Engineer: What is the target, and where is the site?

Analyst: It is a cyanobacterial protein of the SRPBCC family. The site is a largely hydrophobic surface formed by a helical stretch and neighbouring strands and loops. All structures and binding effects here are computed, not measured.

Engineer: The target sequence is: MTHPQVFEQSIEINASATVVEQCITDNTLMHQWLNPVLRCEPVGEWRTDLGSKCRFIIQIPVLRLGLNCTIVERKPGLIVWGFEGYFKGRDRWECQPVSQKTVLLNRFEFEIPNPLVRFGFNTFATTWTQKDMQAQLQRLKRVAEGIKN

The starting minibinder is: NSRSDRRYTVTLGGEERIVTSDVYRSQAREPRAIARRAGDPDAVAFFLIADYWAAVLDGMDPAEWARDVQ

Folding the sequences together gives this model.
């Protein structure tokens, strides 16, 4: 059963593409803009080279839910995680320099294998998730622009 | 603005409805119970996460939430 969904969002950031990329690839900086219930934890040493692994965790008081993530594409200004678990797909981050600024594009492409989870997501979480992703981009913008000083 | 004014979207049968936190959480309770009876811990986890988010954004203390759903 295939039912892929794609969420795409972008934001203009008044910082260099190098600084923006740092916010996405530095594990400490990442947790300044991720939603507080989300963590990206290394498997072994934190790295973002091609093939590097991490776990994307949703953590609330009574439970911890994770996705296994691997860097599947990497070059300057481009980071793509492939993920598997309750959701499977790809999370693509692209930093496009435009003049003295950066346009950051995020493409989250996924499917949900479990029919009950898929029903719950499509019924209760689609709009909320897109709003949360945009809020994350706004926080990332603030973090990146703060580094630029 | 106010957390008590927060609104959520529920999509059923292709129709979107804007609901309060209380209605959102109430409507998710039946599918969670179905998931629990089916022995599907992944689906139960998903519905708990959705419930947590709605409750905590509406001002519930996380420890209170944990007791409430037990």
């Amino acid at each position: 059963m295939t039912h892929p969904q794609v969420f795409e969002q972008s934001i203009e950031i008044n910082a260099s593409a190098t600084v923006v990329e740092q916010c996405i690839t530095d594990n400490t900086l990442m947790h300044q803009w991720l939603n507080p219930v989300l963590r990206c934890e290394p498997v072994g040493e934190w790295r973002t080279d091609l093939g590097s692994k991490c776990r994307f965790i949703i953590q609330i008081p009574v439970l911890r839910l994770g996705l296994n993530c691997t860097i599947v594409e990497r070059k300057p200004g481009l980071i793509v995680w492939g993920f598997e678990g309750y959701f499977k797909g790809r999370d693509r981050w692209e930093c496009q320099p435009v003049s003295q600024k950066t346009v950051l594009l995020n493409r989250f492409e996924f499917e949900i294998p479990n029919p009950l989870v898929r029903f719950g997501f499509n019924t209760f979480a689609t709009t909320w998730t897109q709003k949360d992703m945009q809020a994350q981009l706004q926080r990332l913008k603030r973090v990146a622009e703060g580094i630029k000083n | 603005n106010s957390r008590s004014d927060r609104r959520y979207t529920v999509t059923l049968g292709g129709e979107e409805r804007i609901v309060t936190s209380d209605v959102y959480r109430s409507q998710a309770r039946e599918p969670r119970a179905i998931a629990r009876r089916a022995g599907d811990p992944d689906a139960v986890a998903f519905f708990l996460i959705a419930d947590y988010w709605a409750a905590v954004l509406d001002g519930m203390d996380p420890a209170e939430w944990a007791r409430d759903v037990q």

Each round makes swaps in the incumbent, the best binder so far. In round one, where does Q27L with W53I stand relative to the start?

Analyst: Ahead, in the prediction, so both swaps carry forward. In the binder's first helix, Leu27 packs on target Phe124 as glutamine did, perhaps suiting the oily ring better. In its second helix, Ile53 keeps target Trp128 but gives up tryptophan's contacts with Asn35 and Val37. Binder Leu12 also loses target Phe119, so extra contact doesn't explain the gain.

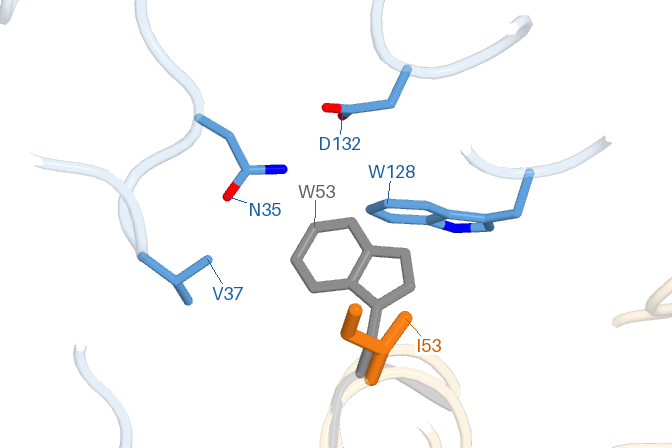
W53I beside target Asn35, Val37, Trp128 and Asp132, with the old side chain gray, the new one orange and target residues blue. Dashes in these pictures mark polar contacts in a single prediction; the discussion ignores those that don't recur across predictions.

Engineer: Is binding gained or reduced with Y24F and F47Y?

Analyst: Gained, as modelled, and both are kept. Phe24, in the first helix, still packs on target Phe124 but loses its hydrogen bond to that residue's backbone. Tyr47, in the second, trades packing on target Leu116 for hydrogen bonds to the backbone of Leu116 and Gly120, while still resting on Gly120 and Phe124. A hydroxyl may be more useful there.

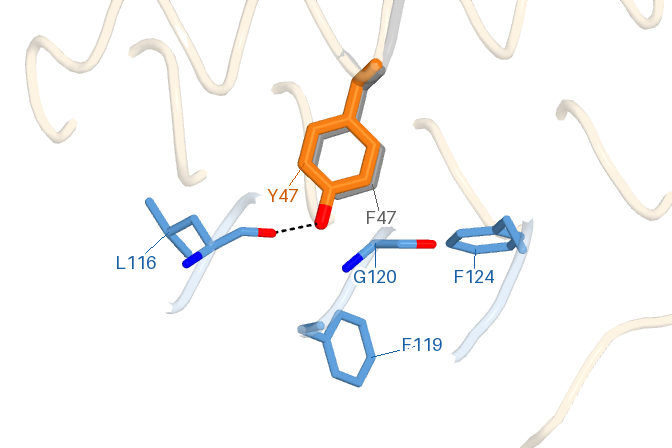
F47Y with target Leu116, Phe119, Gly120 and Phe124.

Engineer: Would L48M with Y52L compromise the hold?

Analyst: Yes, severely, by prediction, so the incumbent stays. In the second helix, Leu48 lay against target Leu63, and Tyr52 against Ile60 and Pro61. The variant has no reliable placement, so I can only suspect that leucine covers that patch less well than a ring.

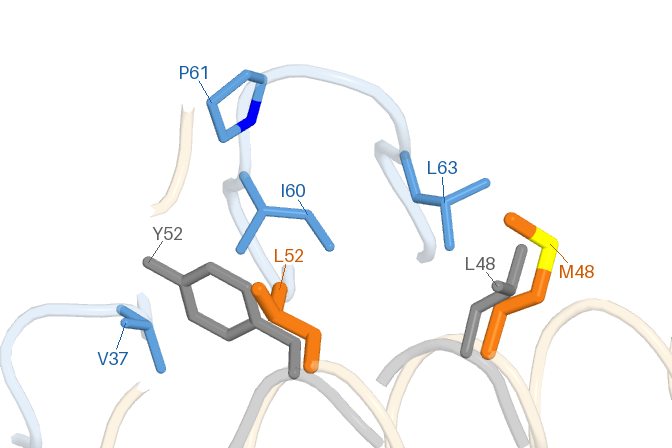
Y52L and L48M with target Val37, Ile60, Pro61 and Leu63.

Engineer: With T9Y and F46W, does the binder still hold on as well?

Analyst: No, its predicted hold is far weaker, with no trustworthy pose. Thr9, on the first strand, touched target Thr127. Phe46, in the second helix, nestled against target Val117, Gly120 and Phe121, where tryptophan may be too bulky.

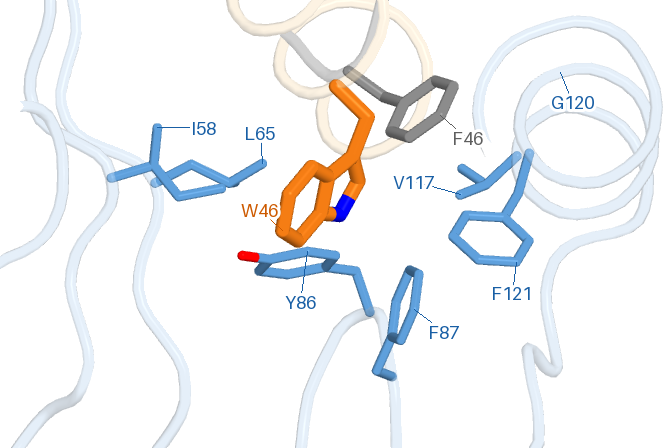
F46W laid onto the earlier design's pose, with target Ile58, Leu65, Tyr86, Phe87, Val117, Gly120 and Phe121.

Engineer: Where does T11L with W65Y stand?

Analyst: Far behind the incumbent, as computed. Leu11 preserves the strand's backbone hydrogen bond to target Thr123 and adds packing on Thr126. In the third helix, Trp65 covered target Ile60 and Val62, whereas tyrosine only grazes Val62. That lost hydrophobic cover may contribute.

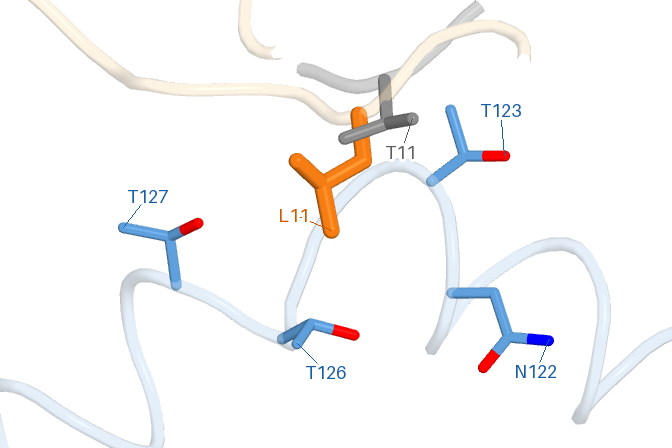
T11L with target Asn122, Thr123, Thr126 and Thr127.

Engineer: Do T11V and L27R gain or reduce binding?

Analyst: They greatly reduce predicted binding, and the contacts don't show why. Val11 retains the backbone bond to target Thr123, and Arg27 packs on target Phe124 as leucine did. Losing threonine's hydroxyl or bringing charge to an oily surface could each matter.

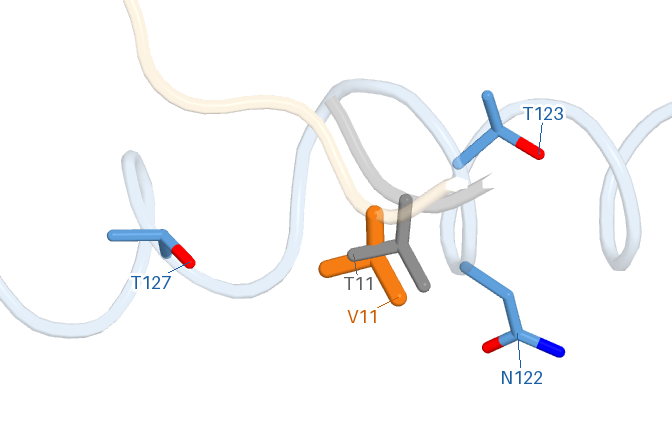
T11V with target Asn122, Thr123 and Thr127.

Engineer: Would E16N and Y47W loosen the grip?

Analyst: Yes, the modelled grip is far poorer, and the binder's position becomes uncertain. Glu16, on the second strand, only brushed target Thr127. Tyr47 bonded to the backbone of target Leu116 and Gly120, which a larger ring without the hydroxyl may be unable to do.

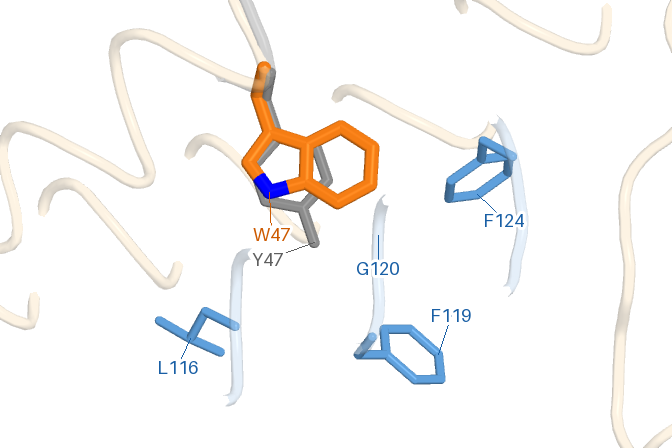
Y47W with target Leu116, Phe119, Gly120 and Phe124.

Engineer: Does the N1P and L57E variant hold on as well as before?

Analyst: Yes, and far better, according to the prediction, making it the new incumbent. Leu57, in the second helix, hardly reached target Trp128. Glutamate hydrogen-bonds to it, plausibly through the indole NH. Binder Tyr8 also gains packing on target Trp128, and binder Pro31 on target Phe124. Neither asparagine nor proline at the binder's tip makes steady contact, so Glu57 is the likelier cause, though it isn't isolated.

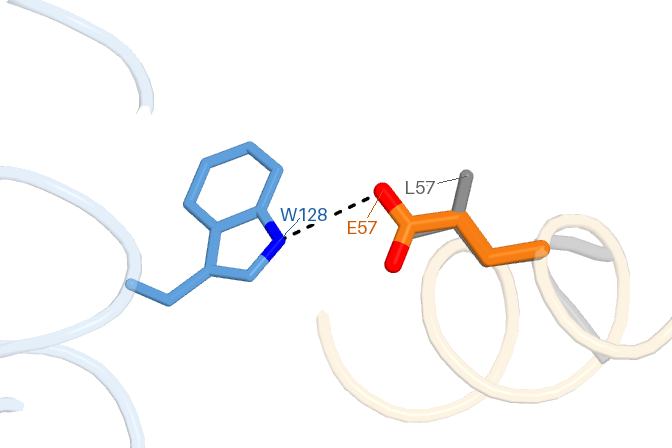
L57E with target Trp128.

Engineer: How does F46L with I53R compare with that incumbent?

Analyst: It falls behind in the prediction. Leu46 keeps target Val117, Gly120 and Phe121 but loses Ala125. Arg53 still packs on target Trp128 and adds a salt bridge to Asp132, while binder Tyr8, Pro31 and Leu48 lose packing. The charge pair apparently cannot make up for the looser fit.

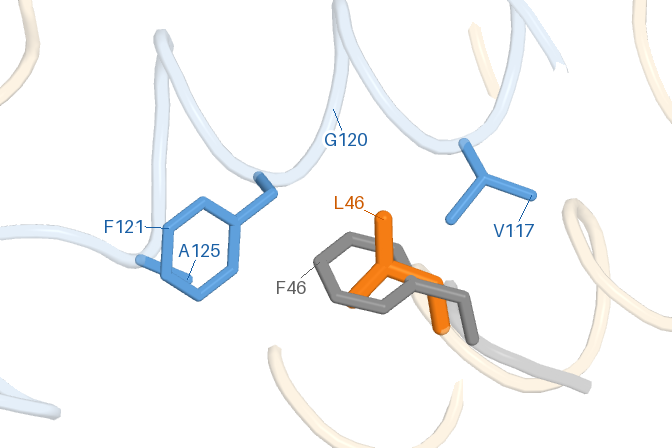
F46L with target Val117, Gly120, Phe121 and Ala125.

Engineer: Is binding gained or reduced with F24Y and D42Y?

Analyst: Sharply reduced, as modelled, with no dependable pose. Phe24 lay on target Phe124, while Asp42, in the second helix, skimmed target Leu65, Tyr86 and Val117. Earlier designs accommodate Tyr24, so crowding by Tyr42 is my stronger suspicion.

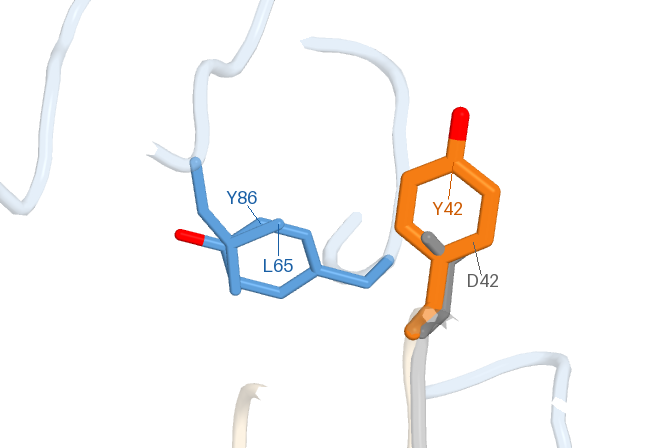
D42Y with target Leu65 and Tyr86.

Engineer: Would F24W with A45G compromise the hold?

Analyst: Yes, it is expected to weaken. Trp24 keeps the packing on target Phe124 and adds a hydrogen bond to its backbone. Gly45, lacking alanine's methyl group, scarcely meets target Leu63 and Leu65, and glycine may also destabilize the second helix.

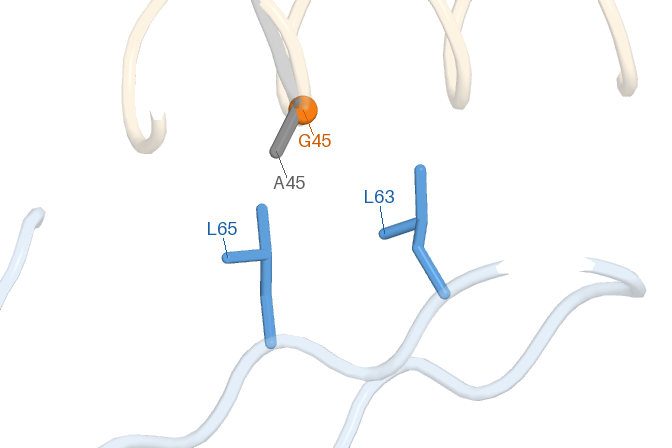
A45G with target Leu63 and Leu65.

Engineer: Does it hold on as well with A45D and L48F?

Analyst: No, far less well by prediction, and no clear pose emerges. Ala45 packed on target Leu63 and Leu65, and Leu48 on target Leu63. A charge and a larger ring could both be awkward against those leucines.

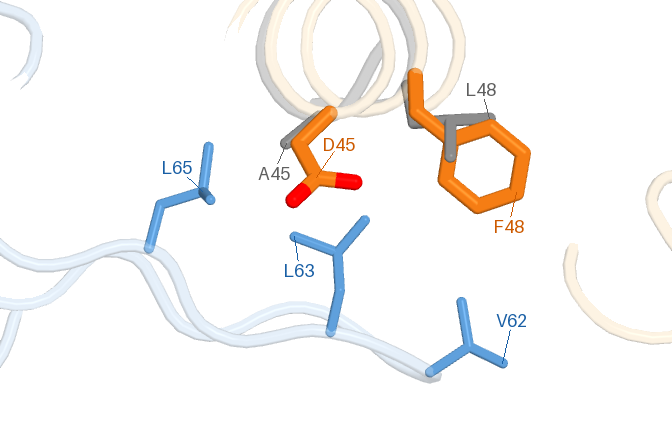
A45D and L48F with target Val62, Leu63 and Leu65.

Engineer: Where does F24M with I53Y land?

Analyst: Far behind, as computed. Met24 stays on target Phe124, though without a ring, and binder Pro31 loses that contact. Tyr53 keeps target Trp128, adds packing on Asn35 and Val37, and hydrogen-bonds to Asn35. As with the starting tryptophan, that wider reach comes with the poorer design, so bulk may not help here.

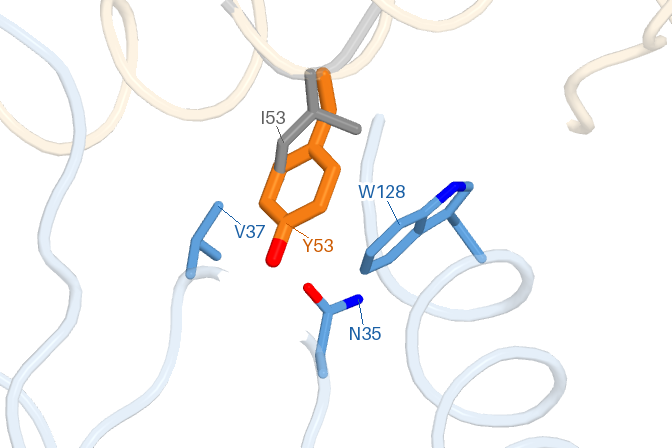
I53Y with target Asn35, Val37 and Trp128.

Engineer: Do F46M and Y47F gain or reduce binding?

Analyst: Predicted binding drops. Met46 loses target Ala125, as leucine did. Phe47 regains packing on target Leu116 but forfeits the backbone hydrogen bonds. Elsewhere, binder Ala35, Glu57 and Trp65 gain packing, while Tyr8, Pro31 and Asp40 lose some. This fits a preference for Phe46 and Tyr47 without separating them.

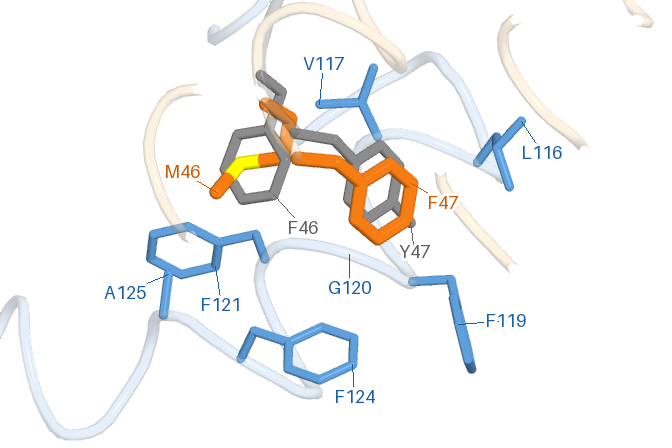
F46M and Y47F with target Leu116, Val117, Phe119, Gly120, Phe121, Phe124 and Ala125.

Engineer: Would A28P with Y52L undermine the hold?

Analyst: Yes, heavily, in the prediction, leaving no credible pose. Ala28 sat against target Phe124, and proline could distort the first helix. Replacing Tyr52 again takes away the ring that lay on target Ile60 and Pro61, though either swap could be responsible.

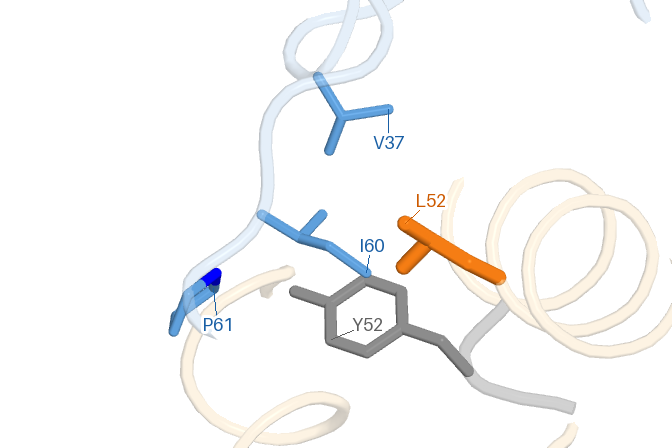
Y52L with target Val37, Ile60 and Pro61.

Engineer: With A45D and E57Q, does it still hold on as well?

Analyst: No, the modelled hold is much weaker. Asp45 still contacts target Leu63 and Leu65, probably at a cost for burying its charge. Gln57 loses the hydrogen bond to target Trp128 and just grazes it. Binder Asp42 gains a hydrogen bond to target Tyr86, but binder Tyr8, Pro31 and Ile49 lose packing.

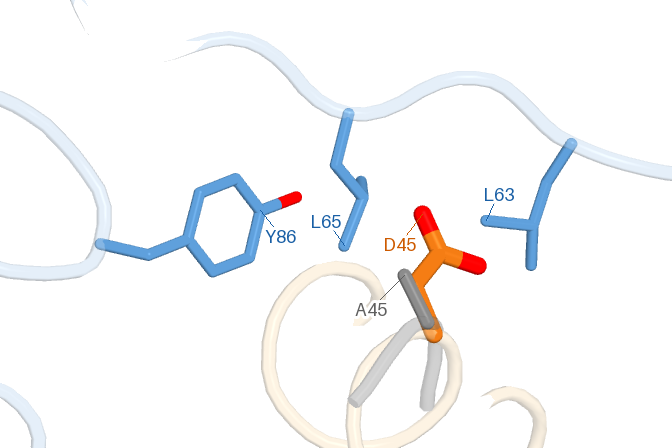
A45D with target Leu63, Leu65 and Tyr86.

Engineer: Where does D40Y with P62I stand?

Analyst: Far behind by prediction, with its placement unresolved. Asp40, in a binder loop, hydrogen-bonded to target Asn114 and packed on Leu116. Pro62, in the third helix, lightly touched target Pro61. The swaps may disrupt a polar anchor or the binder's local shape.

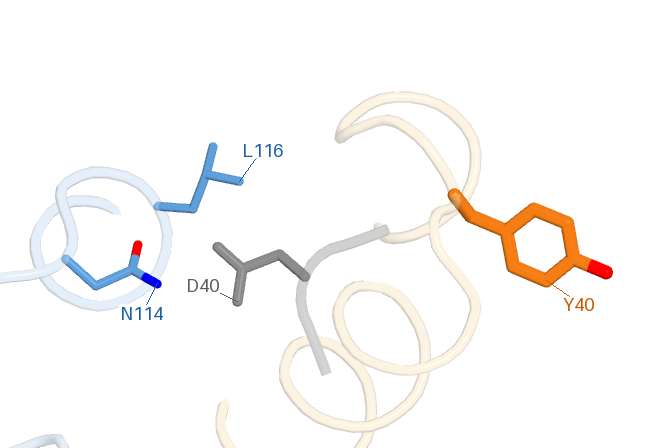
D40Y laid onto the earlier design's pose, with target Asn114 and Leu116.

Engineer: Is binding gained or reduced with Y47Q and E57D?

Analyst: Greatly reduced, as computed. Gln47 retains only target Phe124, losing the backbone bonds. Asp57 keeps the charge but loses the hydrogen bond to target Trp128, presumably being too short. Binder Phe46 trades target Gly120 for Phe87, and binder Leu48 and Ile49 lose packing.

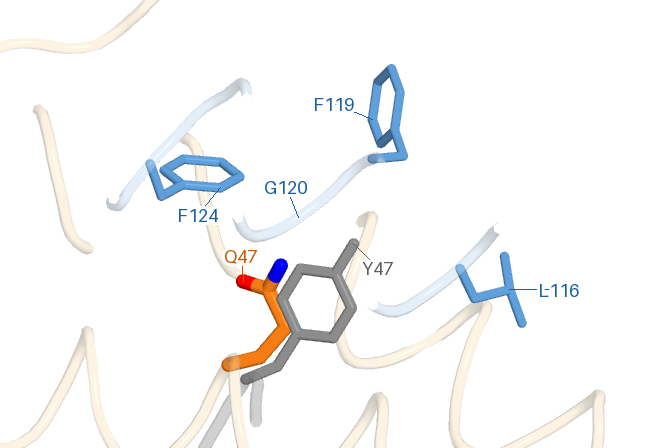
Y47Q with target Leu116, Phe119, Gly120 and Phe124.

Engineer: Which design is best overall?

Analyst: The round-eight incumbent, carrying N1P, Y24F, Q27L, F47Y, W53I and L57E. It is predicted to bind far better than the start, with a confidently modelled interface.

Its sequence is: PSRSDRRYTVTLGGEERIVTSDVFRSLAREPRAIARRAGDPDAVAFYLIADYIAAVEDGMDPAEWARDVQ

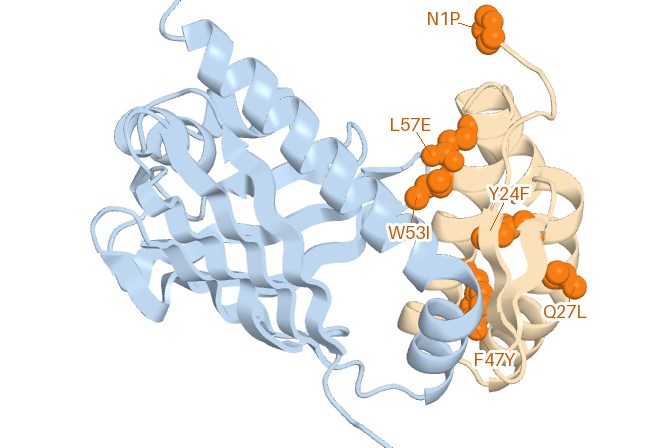
The final complex, with the target pale blue, the binder pale orange and side chains that differ from the start as orange spheres.

Engineer: What does this target want from a binder?

Analyst: Swaps came in pairs, so individual preferences are inferences. The predictions favor hydrophobic cover around target Phe124 from binder Val10, Phe24, Leu27, Ala28 and Pro31, with Phe46 fitted against the target's helical stretch. Target Trp128 seems to suit a compact binder Ile53 and a Glu57 long enough to hydrogen-bond. The target's strands and adjoining loop take a small Ala45, aliphatic Leu48 and Ile49, and aromatic Tyr52 and Trp65.

The other favored polar anchors are binder Tyr47 to the backbone of target Leu116 and Gly120, binder Thr11 to the backbone of target Thr123, and binder Asp40 to target Asn114. The predictions argue against charge at binder positions 27 and 45, extra bulk at 42, 46 and 47, smaller side chains at 46, 52 and 65, and glycine or proline at helical positions 45 and 28. They also caution against accepting a new salt bridge or hydrogen bond at the expense of existing packing.